Target sequence: MVYDQSNGDRDPSISNVAPALQPTRYFEYPEISWVQAGAAREAVQVLNVVDCKRHTSDAWAGPHGFWLKVVGPSMTANVGTTFPEGVLILVAPDVEPMNGQYVVARMKATHETTFKQFVKDAGQMFLKPLNTSFPTLEVDDTWEIVGTVVDAKWPRSTFKL

Starting binder sequence: DINFIGIPDALLEELNKRIPDKVDSVMLLRRSDGTYVLIIIFELDSGELIQIRVTLTEEELDKINITVDKILDDVEEVLKKVEKQN

Structure prediction before any mutation:
């Protein structure tokens, strides 16, 4: 809906505020910890999520989607796409990533997790930070993709007093 | 593809000052045409979630410290209309 004050006397620049086309369905997913995200996929699926915070999205992340809260600066960029600390990312474990999408990955031996841009170049795959002060990692068989990021938002807690 | 970008401090500060108790979530996205869309999701008293979209030019976003009051005035007026109809 185009926001209007009264018939015929609104400045056209004011018409840029409107209700969005409302989605037909919202989905809820639990917020889990990065330690939980590093666990084996089967263990994540059986976690008790009843006591977890839940957040909505109009994006479908499959039956096993979950939110993570971004920590650290490696995906913070000054220009363009950025995921600053405190942003929620919705991870879809069943979505295979395409070049340029964002992923959560786990090192199989250590369960160390990382959030990075998935990049394909000349048949090689990389985990690229948006912050150029951090190194790009090559994806080899020591890494496992946990899931693809399909939504991001600042949560309600950002705005509470 | 997600074209999520960071929200300017001035916008976050004014949202927190003016309408923090109704805000569910906020997104700022860059479109392929170089314009920006601010999406604010509000929770109405009924529990219903609604999205209000603000389309911003690059100039409006660059000058957000000047334009934010006007933008939020307009957002609040739209929110009042939606609440009245609900």
């Amino acid at each position: 809906m185009v926001y209007d004050q009264s018939n015929g006397d609104r400045d056209p620049s004011i018409s840029n505020v409107a209700p969005a086309l409302q989605p037909t369905r919202y989905f809820e997913y639990p917020e889990i910890s990065w330690v939980q995200a590093g666990a084996a996929r089967e263990a994540v699926q059986v976690l008790n999520v009843v006591d977890c915070k839940r957040h909505t999205s109009d994006a479908w992340a499959g039956p096993h989607g979950f939110w993570l809260k971004v920590v650290g600066p490696s995906m913070t960029a000054n220009v363009g796409t950025t995921f600053p600390e405190g942003v929620l990312i919705l991870v879809a474990p069943d979505v295979e990533p395409m070049n340029g999408q964002y992923v959560v990955a786990r090192m199989k031996a250590t369960h160390e997790t990382t959030f990075k841009q998935f990049v394909k170049d000349a048949g090689q795959m990389f985990l690229k930070p948006l912050n150029t002060s951090f190194p790009t990692l090559e994806v080899d068989d020591t890494w496992e993709i946990v899931g693809t990021v399909v939504d991001a938002k600042w949560p309600r807690s950002t705005f509470k007093l | 593809d997600i074209n999520f970008i960071g929200i300017p401090d001035a916008l976050l500060e004014e949202l927190n000052k003016r309408i923090p108790d109704k805000v569910d979530s906020v997104m700022l996205l860059r479109r392929s045409d170089g314009t920006y869309v601010l999406i604010i999701i509000f929770e109405l008293d009924s529990g219903e979630l609604i999205q209000i979209r603000v389309t911003l030019t690059e100039e409006e976003l660059d000058k957000i410290n000047i334009t934010v009051d006007k933008i939020l005035d307009d957002v609040e007026e739209v929110l009042k209309k939606v609440e009245k109809q609900n």

The target is a peptidase S24/S26A/S26B/S26C domain-containing protein, and the binder is an 86-residue minibinder. The starting design pairs its first strand with the target around K153, W154 and R156, and its third strand with the loop around N16 to A20. Its N-terminal loop lies by F83, and its first helix covers F159.

All structures and binding outcomes here are computed predictions, with no experimental measurements behind them. Binder residues go by position, while names such as F159 always belong to the target. The incumbent is the best design so far.

## Candidate 1

The mutations are I to M at position 50, which grazes Q22 from the third strand, and K to L at position 70, which grazes I14 from the third helix. This variant is thought to leave the binder far less able to bind. It has no reliable docked structure, and such faint original contacts do not explain why.

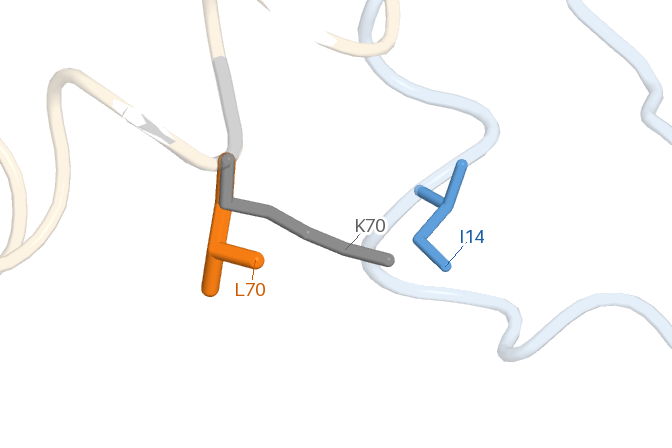
K to L at position 70 near I14, overlaid on the earlier pose, with the old side chain gray, the new one orange and the target blue. Dashes in these pictures mark polar contacts in a single prediction; the discussion ignores those that don't recur across predictions.

## Candidate 2

This candidate changes I to L at position 2 (against F83 and V149 to D151), L to M at position 12 (on F159), Q to K at position 51 (hydrogen-bonded to A20, Q22 and Y26) and V to T at position 78 (on V17 and P19). At a quick pass, the set seems to help predicted binding greatly, and it becomes the incumbent.

The lysine keeps the backbone bonds and adds a salt bridge to D58, while the methionine spreads across W154, T158 and F159. The threonine rests on A18 and P19, and position 2 loses steady contact. Charge pairing and broader packing may both contribute, but neither is isolated.

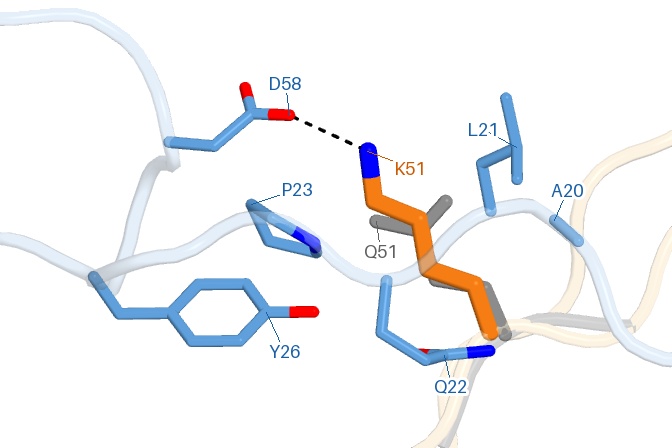
Q to K at position 51, with A20, Q22, Y26 and D58.

## Candidate 3

The mutations are N to D at position 3 (brushing T81), F to L at position 4 (nestled among F83, V87, A152 and K153), L to F at position 15 (on F159) and E to Q at position 60 (salt-bridged to R10). The variant seems, by prediction, to bind much less strongly than the incumbent. No dependable pose emerges. Removing a well-packed ring and neutralizing a paired charge are both plausible costs.

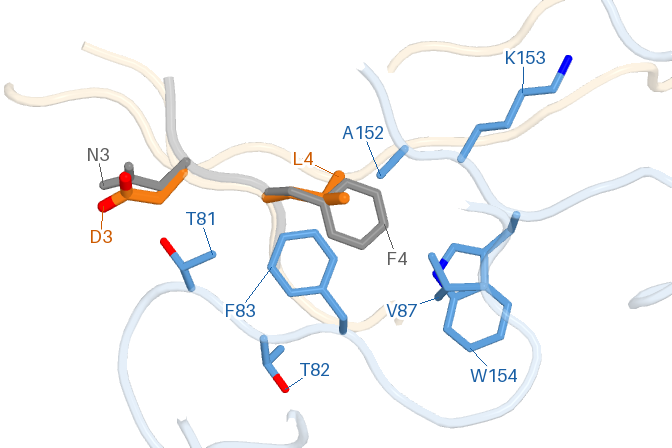
F to L at position 4 and N to D at position 3, overlaid on the earlier pose near T81, F83, V87 and W154.

## Candidate 4

Two leucines change: L to M at position 15, on F159, and L to T at position 49, on Y26 and T56. Built into the incumbent, the pair is predicted to loosen binding sharply. The binder's placement becomes uncertain, perhaps because the shorter, more polar threonine covers Y26 poorly, though the methionine could also be responsible.

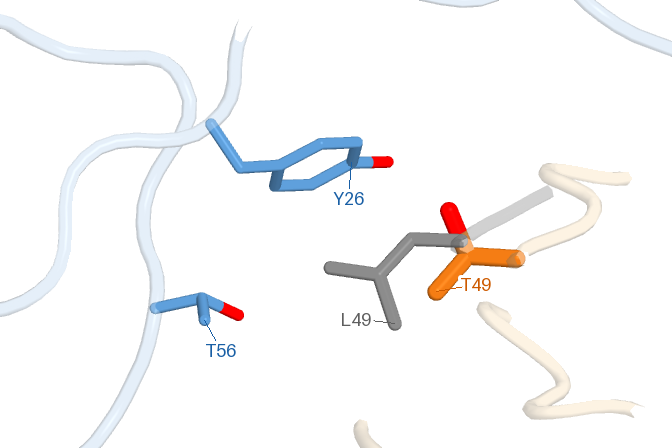
L to T at position 49, with Y26 and T56.

## Candidate 5

The only mutation is N to V at position 16, where the first helix meets F159. The variant is expected to leave the binder better able to bind, and it takes over as incumbent.

The valine only skims T158 and F159, but nearby positions 19 and 21 gain a backbone hydrogen bond and a salt bridge to K160, and position 23 packs against F159. A small nonpolar group probably suits this aromatic neighborhood better than an amide does, letting the adjoining loop settle.

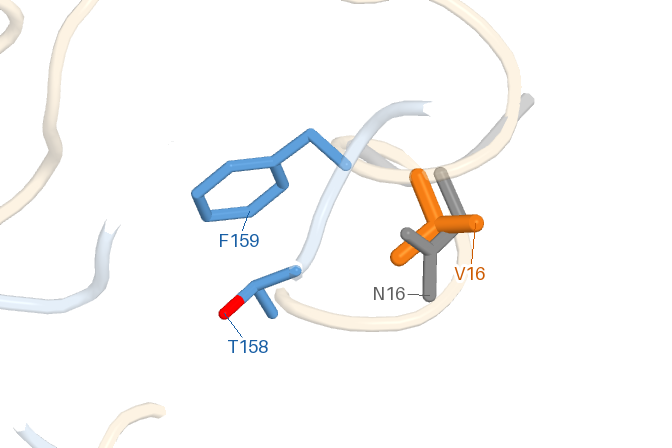
N to V at position 16, with T158 and F159.

## Candidate 6

This set is I to Q at position 19 (touching F159 and K160), I to M at position 41 (just reaching Y26), R to I at position 53 (along A18 and A20) and V to Q at position 54 (on V17). On a first look, it seems to hurt modelled binding badly. The complex cannot be placed with confidence. Two hydrophobic contacts turn polar at once, which may account for the loss.

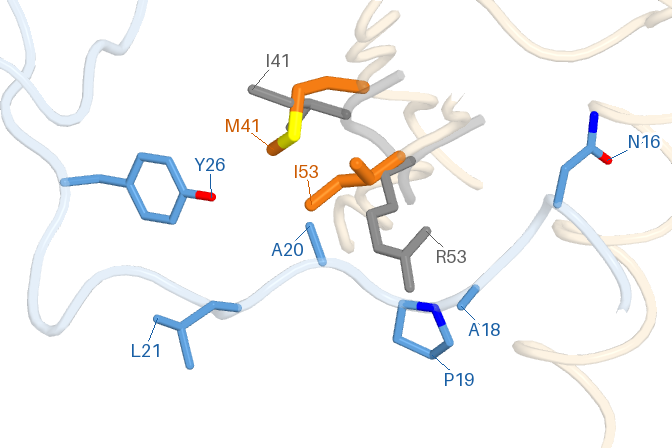
R to I at position 53 and I to M at position 41, overlaid on the earlier pose near A18, A20 and Y26.

## Candidate 7

The mutations are L to M at position 2 (now on F83 and D151), P to Y at position 20 (brushing K160), V to E at position 23 (touching R156 and F159) and R to H at position 53 (along A18 and A20). Predicted binding appears far weaker than the incumbent's. No trustworthy pose results. A carboxylate against F159 is one suspect, and losing proline's restraint on the loop is another.

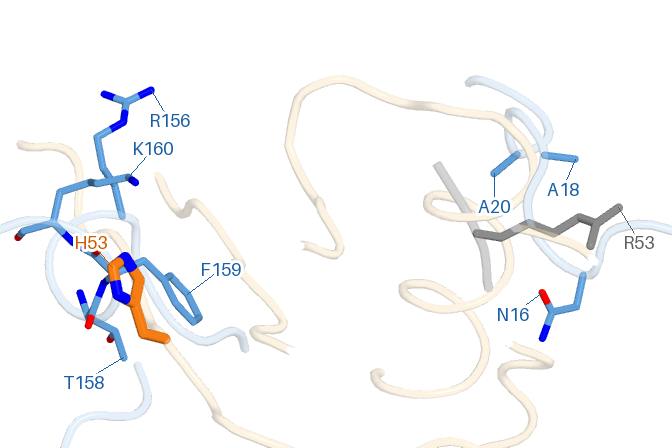
R to H at position 53, overlaid on the earlier pose, with N16, A18, A20 and F159 among the target residues.

## Candidate 8

This candidate makes G to Q at position 6 (grazing T82), V to A at position 26 (backbone-paired with W154, touching F159), R to Q at position 53 (along A18 and A20) and V to Y at position 54 (on V17). Introduced together, they tighten predicted binding and are carried forward.

The pose shifts. The alanine keeps both contacts, and position 6 also grazes P84, but positions 53 and 54 have no steady partner. Positions 3, 4 and 5 gain contacts with T81, W154 and G80, while position 19 lets go of F159 and K160. Better seating of the N-terminal loop may outweigh the losses, though no single mutation can be credited.

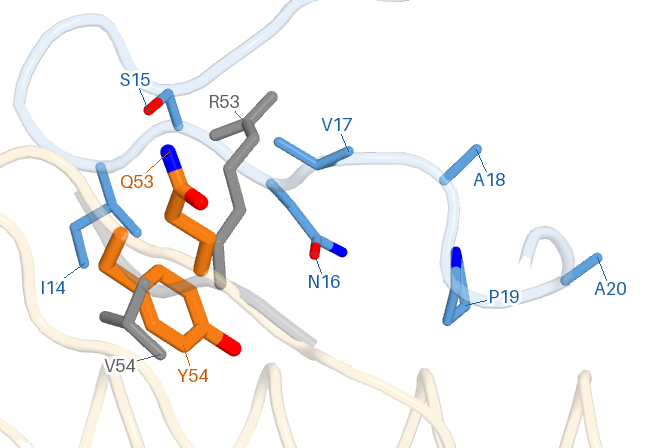
R to Q at position 53 and V to Y at position 54, beside the target loop from I14 to A20.

## Candidate 9

The mutations are L to I at position 2 (on F83 and D151), S to G at position 25 (on K153), and I to V at position 50 and Y to A at position 54, both without lasting contacts. This variant is thought to be much less able to bind.

The pose moves again, none of the new residues holds the target, and the N-terminal loop gives up its recent gains. Glycine may also make the first strand too flexible to pair well.

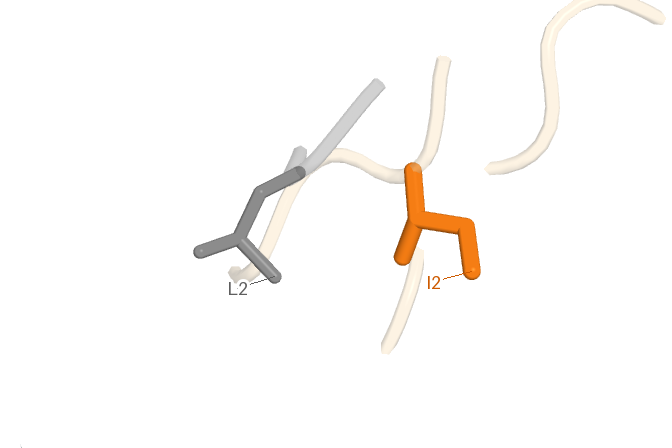
L to I at position 2, with the old binder overlaid on the new pose and no target residue near enough to draw.

## Candidate 10

The single mutation is E to R at position 60, in the second helix, which now only brushes I14. At a glance, it seems to hurt predicted binding severely.

Yet the arginine forms a salt bridge with D11, hydrogen-bonds to S13 and packs against I14, while position 5 loses G80. These contacts do not explain so large a drop, and they show that an added salt bridge need not improve a design.

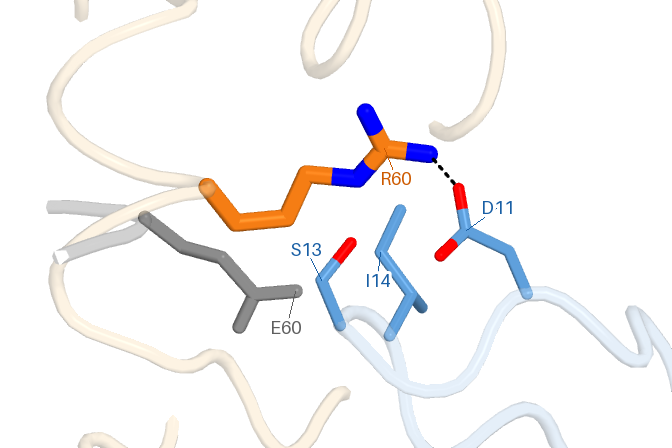
E to R at position 60, with D11, S13 and I14.

## Candidate 11

Here the mutation is A to D at position 26, which pairs with the backbone of W154 and touches F159. The variant appears in the model to bind far less strongly than the incumbent, and it finds no settled pose. Valine and alanine both fit here, so the likely problem is burying a charge beside an aromatic ring. Aspartate is also a poor strand former.

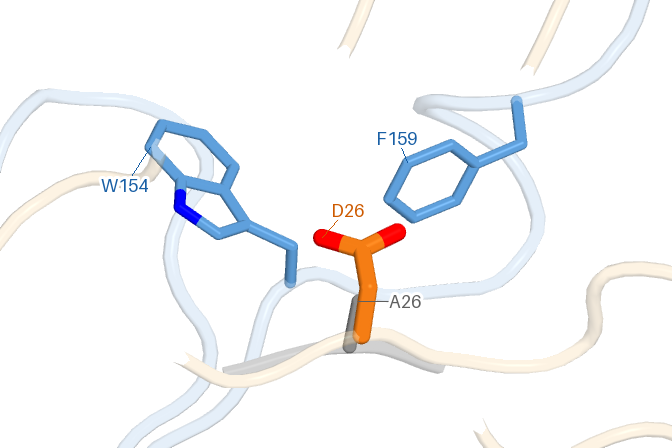
A to D at position 26, overlaid on the earlier pose with W154 and F159.

## Candidate 12

The changes are F to V at position 4 (among F83, V87 and A152 to W154), V to A at position 16 (on F159 and L161), L to Q at position 49 (grazing T56) and Q to F at position 53 (no stable partner). Placed in the incumbent, they are predicted to loosen binding greatly. Docking is again unreliable. Shrinking two hydrophobic side chains probably leaves gaps, although the effects cannot be separated.

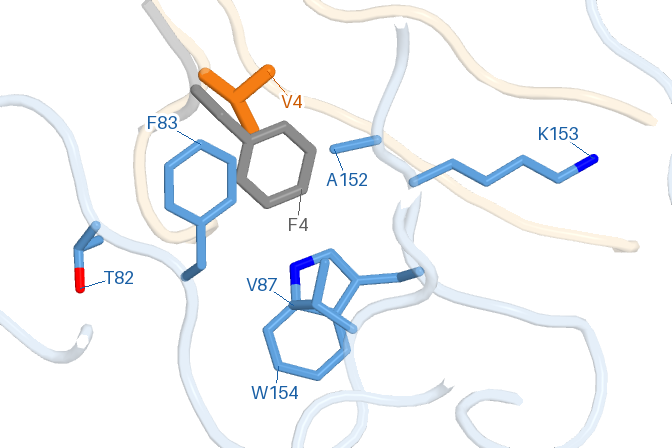
F to V at position 4, overlaid on the earlier pose with F83, V87, A152 and W154.

## Candidate 13

The mutations are M to K at position 27, lightly touching D151 to K153 from the first strand, and T to I at position 55, which has no steady contact. The variant is expected to leave the binder better able to bind, and it replaces the incumbent.

The lysine forms salt bridges with D58 and D151 and packs along K153. The isoleucine only skims N16 to A18, and position 4 loses W154. Matching the two acidic residues is the likelier source of the gain, though it is not tested alone.

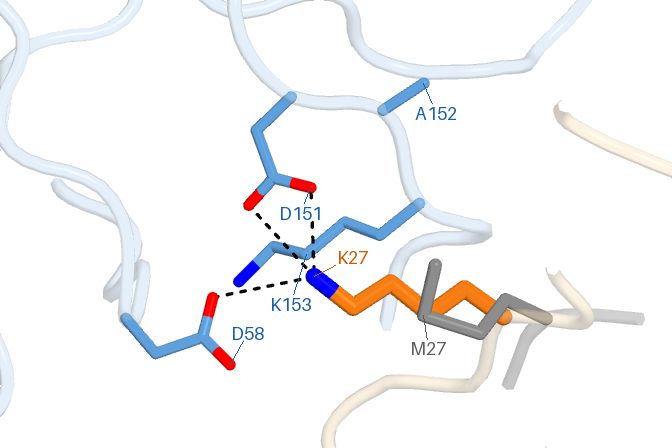
M to K at position 27, with D58, D151, A152 and K153.

## Candidate 14

This is K to E at position 81, in the third helix, without a consistent target contact. On a quick pass, it seems binding-neutral in the prediction, so the incumbent stays. Positions 49 and 51 pick up backbone bonds to Y3, but the glutamate itself finds no partner, which probably explains why charge reversal matters little.

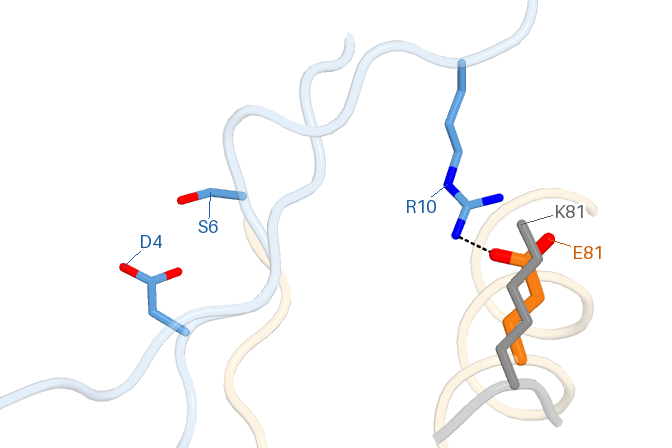
K to E at position 81, with D4, S6 and R10.

## Candidate 15

The mutations are Q to E at position 6 (grazing T82, P84 and W154), L to V at position 49 (brushing T56), K to R at position 70 (on I14) and V to I at position 82 (on Y3). It seems from the model that this variant binds far less strongly than the incumbent. No credible pose is found, and the contacts offer no clear cause.

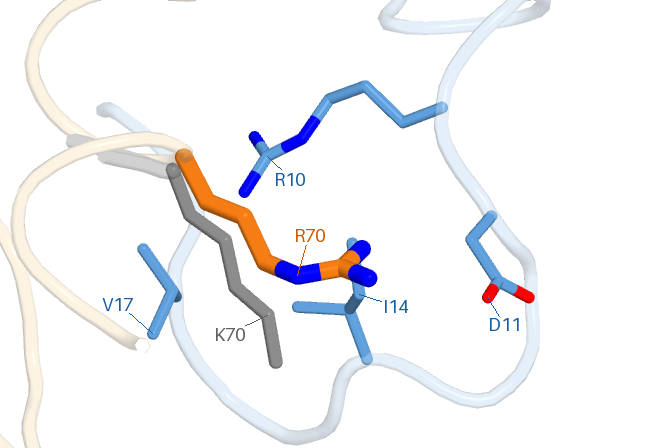
K to R at position 70, overlaid on the earlier pose with R10, D11, I14 and V17.

## The resulting design

The best design is candidate 13, which also carries the mutations of candidates 2, 5 and 8. It is predicted to bind far better than the start, with a confidently modelled interface.

Final sequence: DLNFIQIPDALMEELVKRIPDKVDSAKLLRRSDGTYVLIIIFELDSGELIKIQYILTEEELDKINITVDKILDDVEETLKKVEKQN

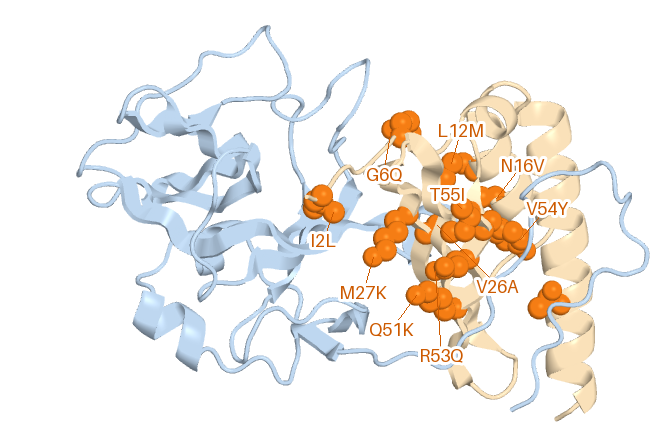
The final complex, with the target pale blue, the binder pale orange and side chains that differ from the start as orange spheres.

## What the target wants

The predictions favor a first strand paired with W154 and R156, and nonpolar side chains around F159: methionine at position 12, leucine at 15, valine at 16 and 23, and a small residue at 26. They favor phenylalanine at position 4, against F83 and V87, although its replacements appear only alongside other mutations.

The favored charges are lysine at position 27, between D58 and D151, and acids at 24 and 43, beside R156. Along the target's N-terminal loop, the final model has a backbone bond from position 53 to A20 and hydrophobic packing from 52, 54 and 56.

The clearest things to avoid, on these predictions, are aspartate at position 26 and arginine at 60, each unfavorable on its own. Shrinking position 4 and replacing the leucine at 49 also look risky, on weaker evidence.